# A nanobody against methylated-DNA--protein-cysteine methyltransferase

The nanobody covers a largely hydrophobic surface where the two ends of the target chain lie close to a short internal helix. The target is methylated-DNA--protein-cysteine methyltransferase from Alteromonadales, possibly a single domain of it. All structures and binding changes here are computational predictions, not observations.

Target sequence: MNKNEKIQYIARLIPSGKVATYGQVADLAGFPNGARMVGRALAAAPEGSQIPWHRIINSQGKISLPKDSNAYREQMERLRSEGVIITNGKIKMSEYCWHPDSATLILSIPF

Starting nanobody: DVQLQASGGGSVQAGGSLRLSCVASQNVSNFLKTGWYRQVPGSQRERVALIMGTIIYYAGSVEGRFTISRDNAKNSIYLQMNNLKPEDSAVYYCRALSRDDYWGQGTQVTVSS

Computed backbone of the complex, before any changes:
């Protein structure tokens, strides 16, 4: 499993109505300080893979895409449809950040 | 194709220590999840320790005594076993998840009282 596949696997675990930071996804995939890898891995995802890229935001609780882009608007729409409140381009991370129980997470992944 | 080779088993007195090693034929960064299992004859294999990214899991019976680690430069996964007890006697297997599920051949640990 290459680095992109590991990151894409972790991204699929983020629940609807929650968000994760690029750094959090990188850490869980085994790439500390690998936040930049996450953006590239999401861009490299196979067509139709349905990876929930919209649930991944920057460490400031903001969408990192250009505000005048169609991708920014789409991410806002998807997050709002999942019940995530976005105020002045910012998400309240204390409420919406994904904090999985570590034991539950590692034991739920198939071996 | 992935091959895992476990080593470091042996006989030790209760209270002693052993360090198990598992050498992979590929870079250990290619694995999503790795771990150690053990089996006593006639029983199912049981989890001992697992690692995925920054998450580490230990079975309650070994927590505080065993430490799982990995060394990417040596393509290796380790299990440091301290304060060994007779009930820790088993064949220990390393396991790795990539696209497929891979097992090492096992290494015997025998702890005498």
């Amino acid at each position: 499993m290459n680095k992109n596949e590991k990151i894409q696997y972790i991204a699929r675990l983020i629940p609807s109505g929650k968000v994760a930071t690029y750094g959090q996804v990188a850490d869980l995939a085994g790439f500390p300080n690998g936040a930049r890898m996450v953006g590239r891995a999401l861009a490299a995802a196979p067509e139709g893979s349905q990876i929930p890229w919209h649930r991944i935001i920057n460490s400031q609780g903001k969408i990192s895409l250009p505000k005048d882009s169609n991708a920014y608007r789409e991410q806002m729409e998807r997050l709002r449809s999942e019940g995530v409140i976005i105020t002045n381009g910012k998400i309240k991370m204390s409420e919406y950040c994904w904090h999985p129980d570590s034991a539950t997470l590692i034991l739920s992944i198939p071996f | 194709d992935v091959q895992l080779q476990a080593s470091g088993g042996g006989s030790v007195q209760a209270g002693g220590s052993l360090r198990l090693s598992c050498v992979a034929s590929q870079n250990v960064s290619n694995f999503l999840k790795t771990g150690w299992y053990r089996q006593v004859p006639g029983s199912q294999r049981e989890r001992v320790a697992l690692i995925m990214g920054t998450i580490i899991y230990y079975a309650g019976s070994v927590e505080g005594r065993f430490t799982i680690s990995r060394d990417n430069a040596k393509n290796s996964i380790y299990l440091q076993m301290n304060n060994l007890k007779p009930e820790d006697s088993a064949v220990y297997y390393c396991r790795a998840l990539s696209r497929d599920d891979y097992w090492g051949q096992g290494t015997q640990v025998t702890v005498s009282s």

Numbering is sequential along each chain and follows no antibody scheme. Edited residues always belong to the nanobody, and each variant is built on and compared with the current lead, initially the starting design.

## The loops at the target's N-terminus

The first variant combines L32→V in CDR1 with T54→A in CDR2. L32 rests against target M1 and Y9, and T54 against target D27. The variant scores far below the current lead. No reliable binding pose emerges; both side chains shrink, so lost packing is a plausible cause.

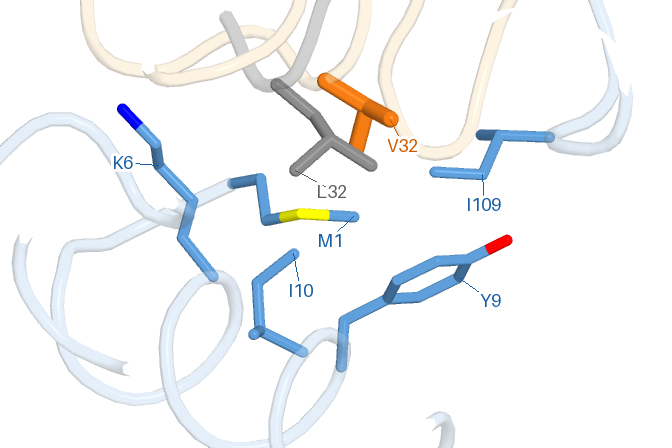
L32→V overlaid on the lead's pose near target M1 and Y9, with the old side chain gray, the new one orange and target residues blue. Dashes in these pictures mark polar contacts in a single prediction; the text goes by what most predictions agree on, which may be fewer bonds.

S29→Y and F31→S alter CDR1 residues whose backbones hydrogen-bond to target K6. Predicted affinity decreases sharply, and the nanobody cannot be placed with confidence. Backbone bonds depend on loop shape, which these side chains may help to set.

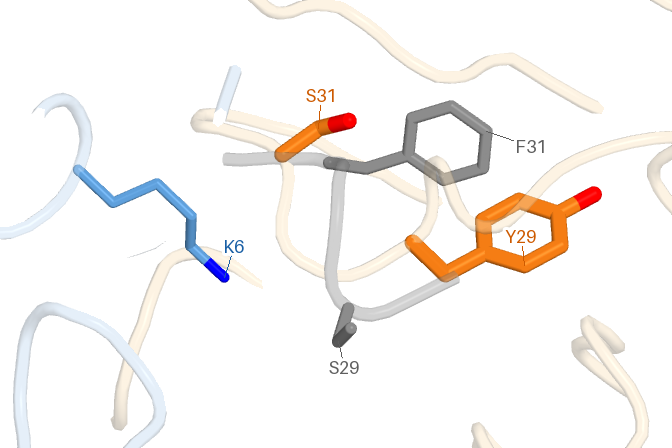
S29→Y and F31→S overlaid on the lead's pose beside target K6.

In CDR3, S98→N comes with D101→T. S98 hydrogen-bonds to the backbone of target M1, and D101 lies against target F111. This variant is predicted to bind better and becomes the current lead. N98 only grazes M1, while T101 keeps the F111 contact. A neutral residue may suit that aromatic neighbour better, though neither edit is tested alone.

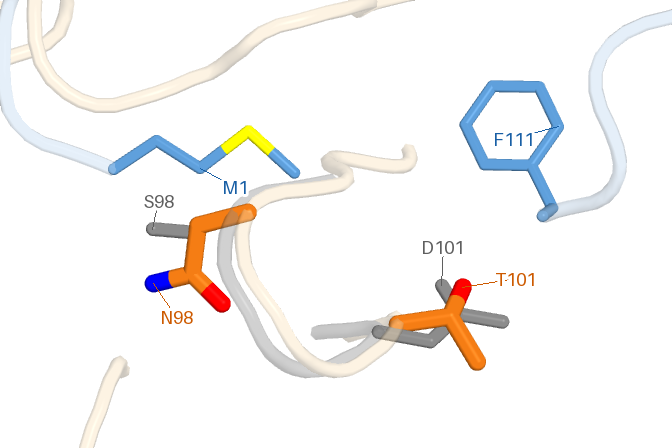
S98→N and D101→T with target M1 and F111.

## CDR2 and the target's last helix

L32→M changes the leucine on target M1 and Y9, while Y57→P replaces a ring lying across target A103, I106 and L107. The pair is predicted to destabilize the complex greatly, leaving its geometry uncertain. Proline may distort the CDR2 strand, and flexible methionine may fit less snugly than leucine.

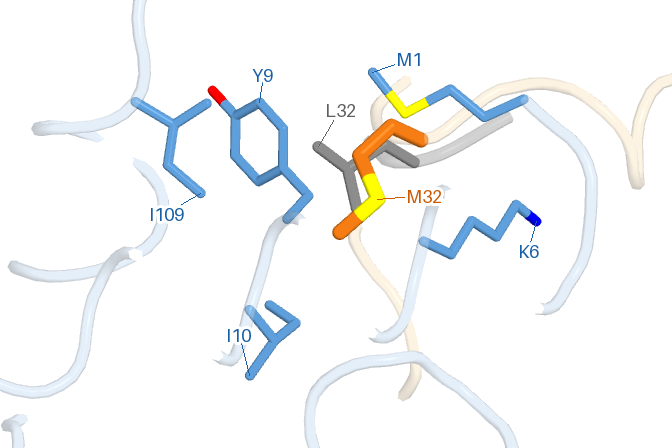
L32→M among target M1, K6, Y9, I10 and I109.

Y57→M alters the same helix contact, together with T101→I beside target F111. The result is far inferior by the score and has no dependable pose. Both new residues are hydrophobic, which suggests that shape matters here as well as greasiness.

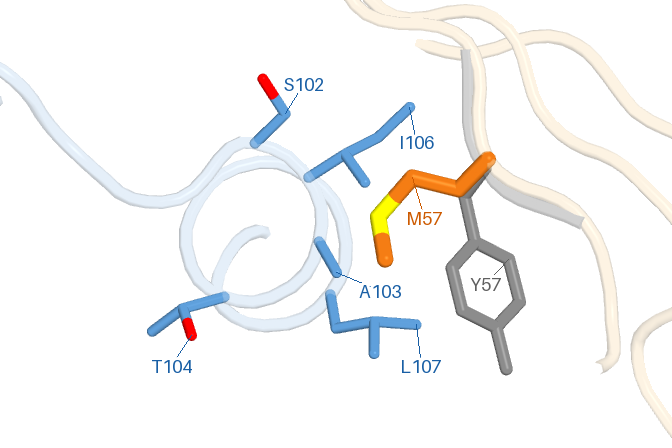
Y57→M overlaid on the lead's pose near target A103, I106 and L107.

M52→I is paired with R95→I. In the current lead, M52 reaches target I10, L105, I106 and I109, and R95 touches target F111. Predicted affinity decreases steeply, with no clear docking arrangement. Isoleucine branches close to the backbone and may lack the reach of either original residue.

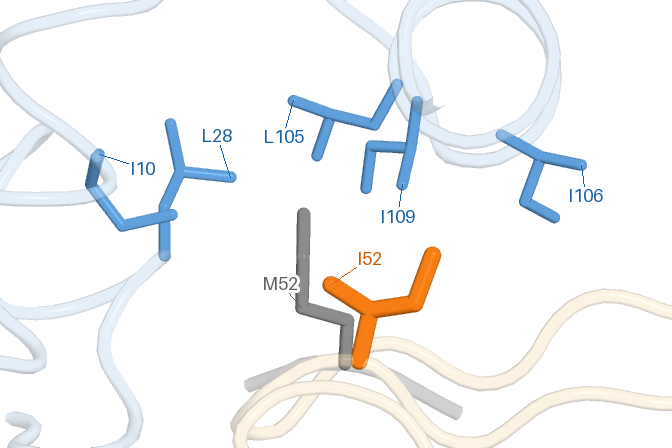
M52→I among target I10, L28, L105, I106 and I109.

## The CDR2 turn beside target D27

The next edits are T54→M and I55→Q. T54 touches target D27 and shares a backbone hydrogen bond with it, while I55 nestles among target L28, S102, L105 and I106. The variant is predicted to bind much worse. M54 only brushes target D27 and G30, and Q55 gains a hydrogen bond to S102 but loses L105. That bond probably cannot repay a loosened turn and a polar amide in hydrophobic surroundings.

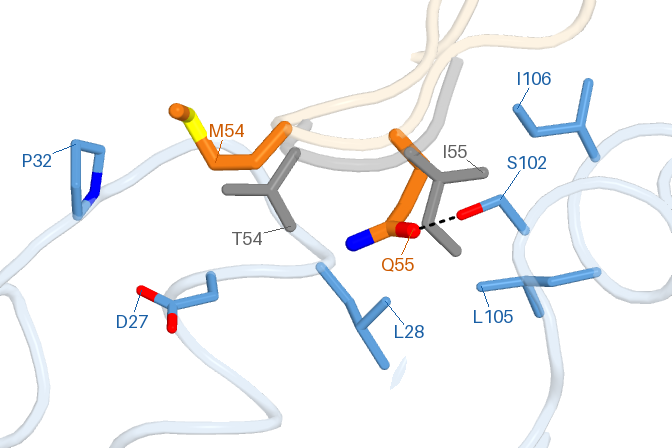
T54→M and I55→Q with target D27, L28, S102, L105 and I106.

T54→S removes a methyl group beside target D27, and T101→D restores the aspartate at target F111. Predicted affinity is essentially unchanged, so the current lead stays. Both positions keep their contacts, suggesting that the methyl at 54 is dispensable, although opposing effects could cancel.

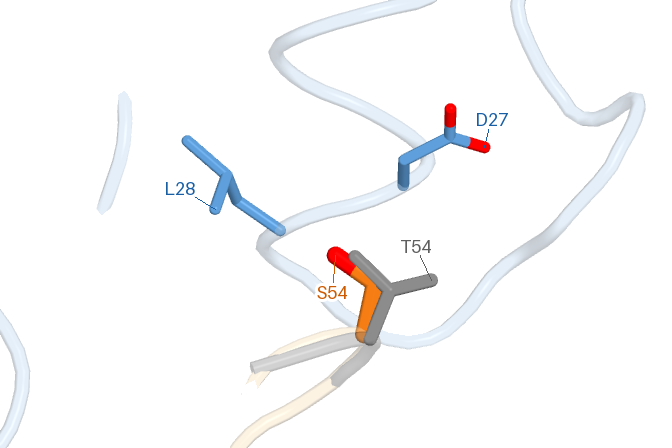
T54→S beside target D27 and L28.

F31→L changes a residue whose backbone bonds to target K6, and G53→Y one that skims target D27 through G30. The variant scores far below the current lead. L31 scarcely reaches K6. Y53 meets target G30 and P32, and nanobody R95 gains a bond to the target F111 backbone, but nanobody T54 loses target D27 and nanobody I55 loses target L28. The added ring may push the turn away.

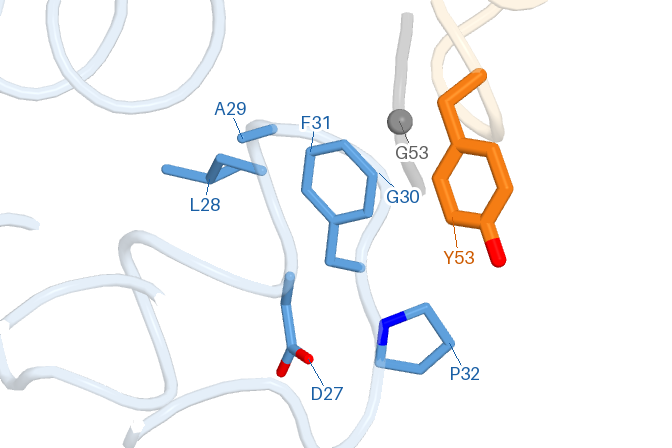
G53→Y beside the target stretch from D27 to P32.

## The hydrophobic patch between the target's ends

L32→I, at target M1 and Y9, is combined with R95→L, at target F111. Together they are predicted to destabilize the complex severely, and no trustworthy pose results. Position 32 may need leucine's particular branching, or position 95 arginine's length and charge.

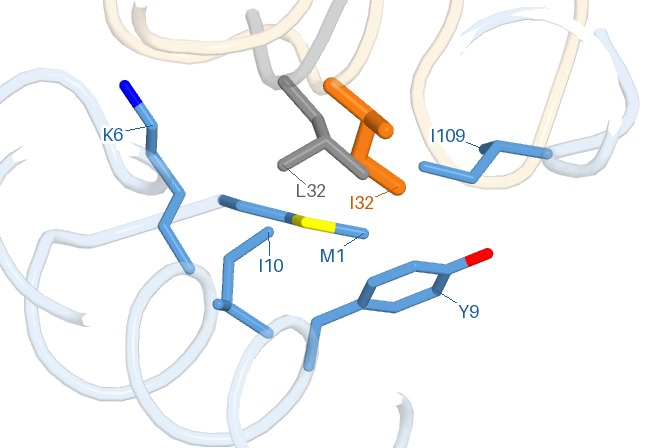
L32→I overlaid on the lead's pose near target M1, Y9 and I10.

M52→Y puts a ring among target I10, L105, I106 and I109, while R95→V shortens a side chain touching target F111. The variant is predicted to bind far worse, and its placement is unresolved. Methionine may adapt to this cluster as rigid tyrosine cannot, but both variants at 52 also lose R95, so the blame cannot be assigned.

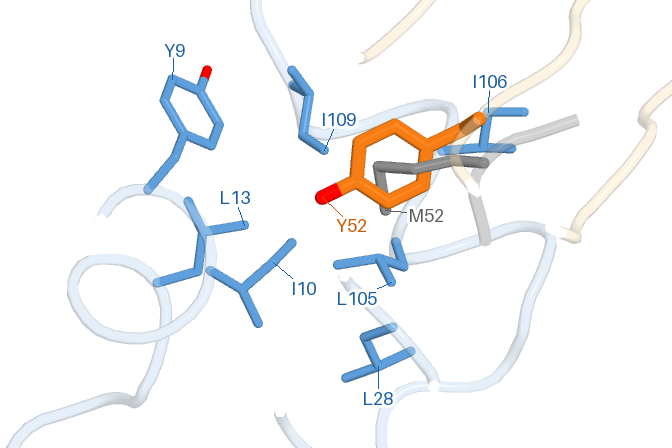
M52→Y among target I10, L28, L105, I106 and I109.

L50→R replaces a contact with target I106 and F111, and N98→L a residue at the fringe of target M1. Predicted affinity decreases greatly. There is no reliable pose to inspect, but burying arginine's charge against hydrophobic residues is a likely cost.

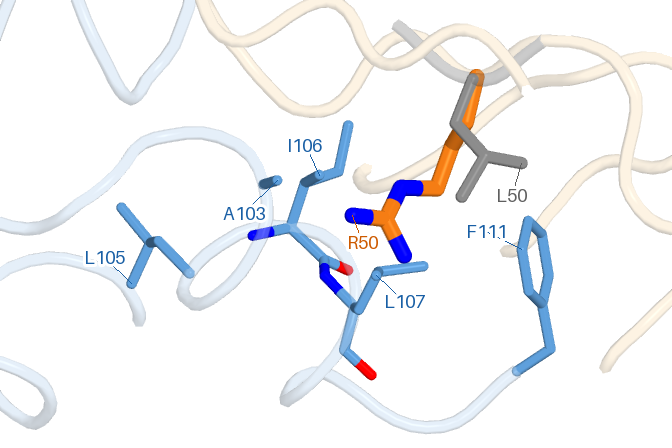
L50→R overlaid on the lead's pose near target I106, L107 and F111.

N30→L accompanies Y57→M. N30 bonds backbone to backbone with target M1, and Y57 covers target A103, I106 and L107. This variant is far inferior by the score, with no convincing pose. Every variant lacking Y57 fares badly, which suggests that its broad ring matters, though each carries a second edit.

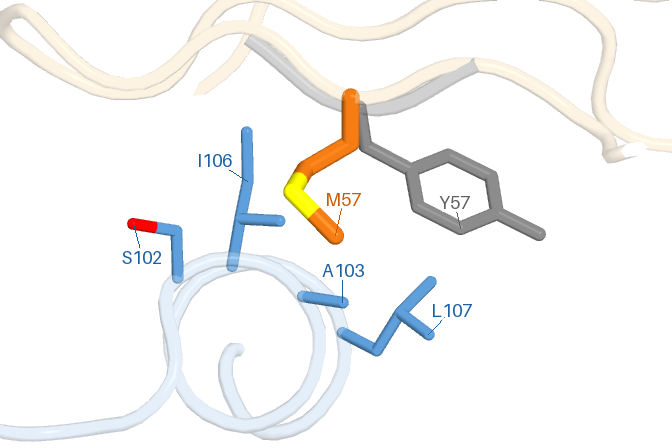
Y57→M overlaid on the lead's pose beside target S102, A103, I106 and L107.

## Around target F111

T34→Y enlarges a residue that hardly reaches target F111, and L97→F one that rests against it. The variant scores below the current lead. Y34 remains marginal, while F97 spreads over target Y9, I109, P110 and F111. Nanobody L32 and K33 gain contacts too, but nanobody Y57 loses target I106. The extra bulk may shift the fit, so more contact need not mean a better design.

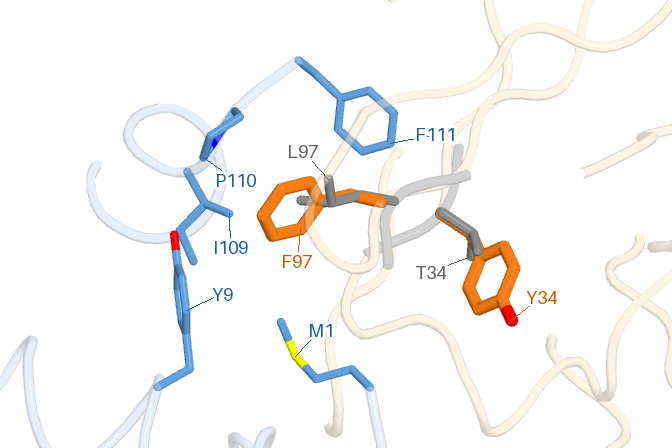
T34→Y and L97→F with target Y9, I109, P110 and F111.

T54→S, at target D27, now comes with T101→S, at target F111. Predicted affinity increases, and both edits enter the current lead. The same partners are retained, so the contacts offer little explanation. The earlier variant with S54 and D101 differs only at 101 and merely tied, which points to a preference there for small, neutral serine over aspartate.

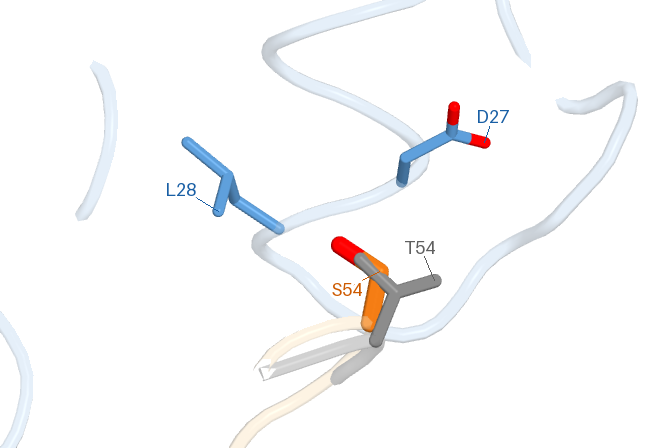
T54→S next to target D27 and L28.

L50→I reshapes the side chain on target I106 and F111, and N98→S reverts a residue only lightly touching target M1. The pair is predicted to stabilize the complex and is carried forward. I50 keeps both partners, and S98 regains its hydrogen bond to the M1 backbone. Nanobody K33 shifts its packing from target I106 to I109, and nanobody M52 also leaves I106. The restored bond, the repacking or both may account for the gain.

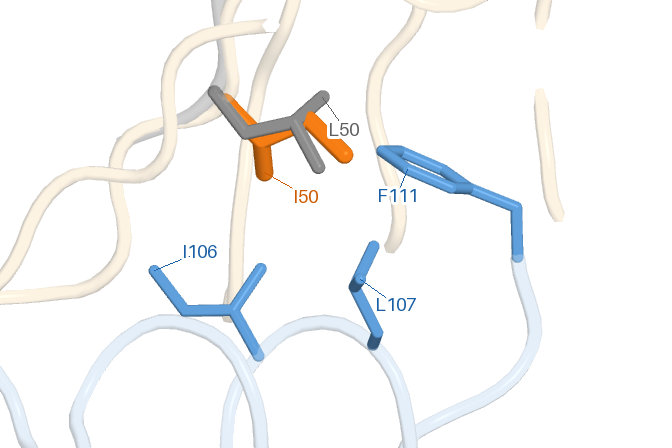
L50→I with target I106, L107 and F111.

S54→G is combined with L97→R. S54 touches target D27 and hydrogen-bonds to its backbone through both main chain and hydroxyl, while L97 lies on target F111. The variant is predicted to bind worse. G54 keeps only the main-chain bond. R97 holds F111 and bonds to the backbone of target P110, but nanobody L32 and S98 lose target M1. These losses probably outweigh the new bond.

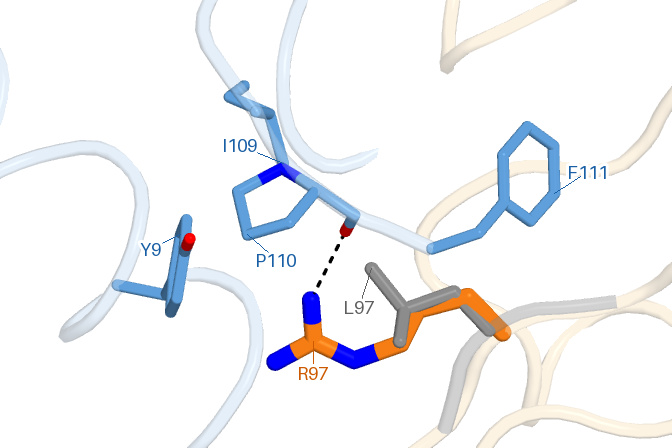
L97→R with target Y9, I109, P110 and F111.

## Along the target's C-terminal segment

F31→E changes a residue whose backbone bonds to target K6, and I55→V trims the side chain among target L28, S102, L105 and I106. The variant scores far below the current lead and has no well-defined pose. Valine may underfill the site, or glutamate may unsettle CDR1.

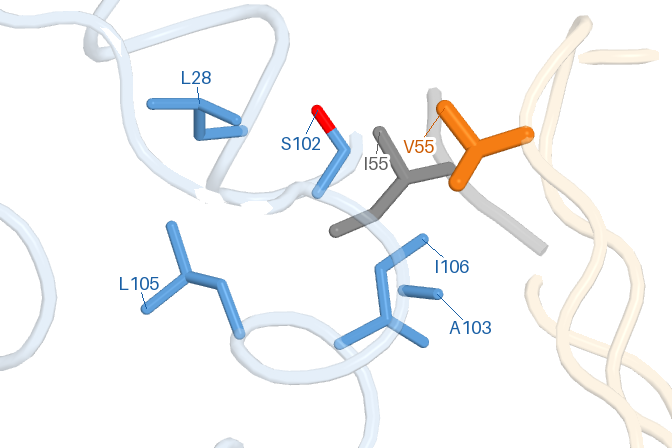
I55→V among target L28, S102, L105 and I106.

K33→Y comes with S54→A. K33 hydrogen-bonds to the backbones of target I106 and I109 and lies against I109 and F111, while S54 holds target D27. Predicted affinity decreases sharply. Y33 touches I106 and I109 without those bonds, and A54 has no lasting contact. Nanobody R47 picks up target I109 and F111, but nanobody F31, I50 and I55 lose target K6, F111 and L105, respectively. Lysine's amine probably suits the exposed carbonyls at the helix end, though the loss at 54 may also contribute.

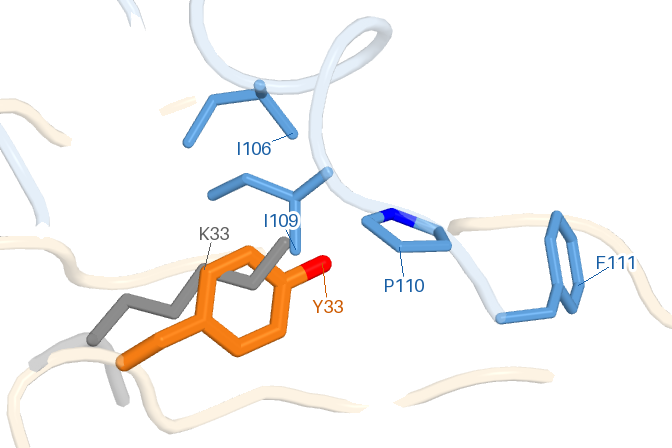
K33→Y with target I106, I109, P110 and F111.

## The whole interface

The best design carries L50→I, T54→S and D101→S, with position 98 back at its original serine. It is predicted to bind far better than the starting nanobody, and its interface is modelled with confidence.

Final nanobody: DVQLQASGGGSVQAGGSLRLSCVASQNVSNFLKTGWYRQVPGSQRERVAIIMGSIIYYAGSVEGRFTISRDNAKNSIYLQMNNLKPEDSAVYYCRALSRDSYWGQGTQVTVSS

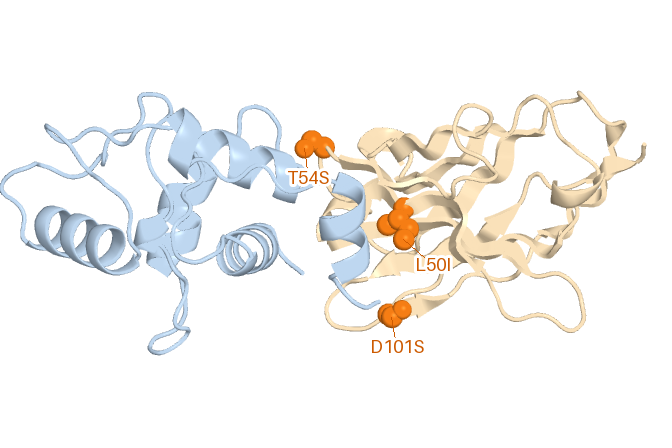
The final complex, with the target pale blue, the nanobody pale orange and side chains that differ from the start as orange spheres.

The predictions favor a closely fitted hydrophobic face over the target's last helix and tail: branched aliphatic residues at nanobody positions 50 and 55, flexible methionine at 52 and an aromatic ring at 57. They also favor leucine at 32 against target M1 and Y9, and lysine at 33 bonding to the target backbone. Nanobody Y37, R95 and L97 help enclose target F111.

At the rim, the predictions favor small hydroxyl side chains, with serine at 54 for target D27, at 98 for target M1 and at 101 beside target F111. The CDR1 backbone bonds and the salt bridge from nanobody R99 to target E5 persist in the final design.

Because the edits come in pairs, most single-position preferences remain inferences. Within that limit, the predictions argue against charged or polar residues in the hydrophobic face, bulk at 53, 54 or 97, and replacing nanobody F31, L32, K33, Y57 or R95.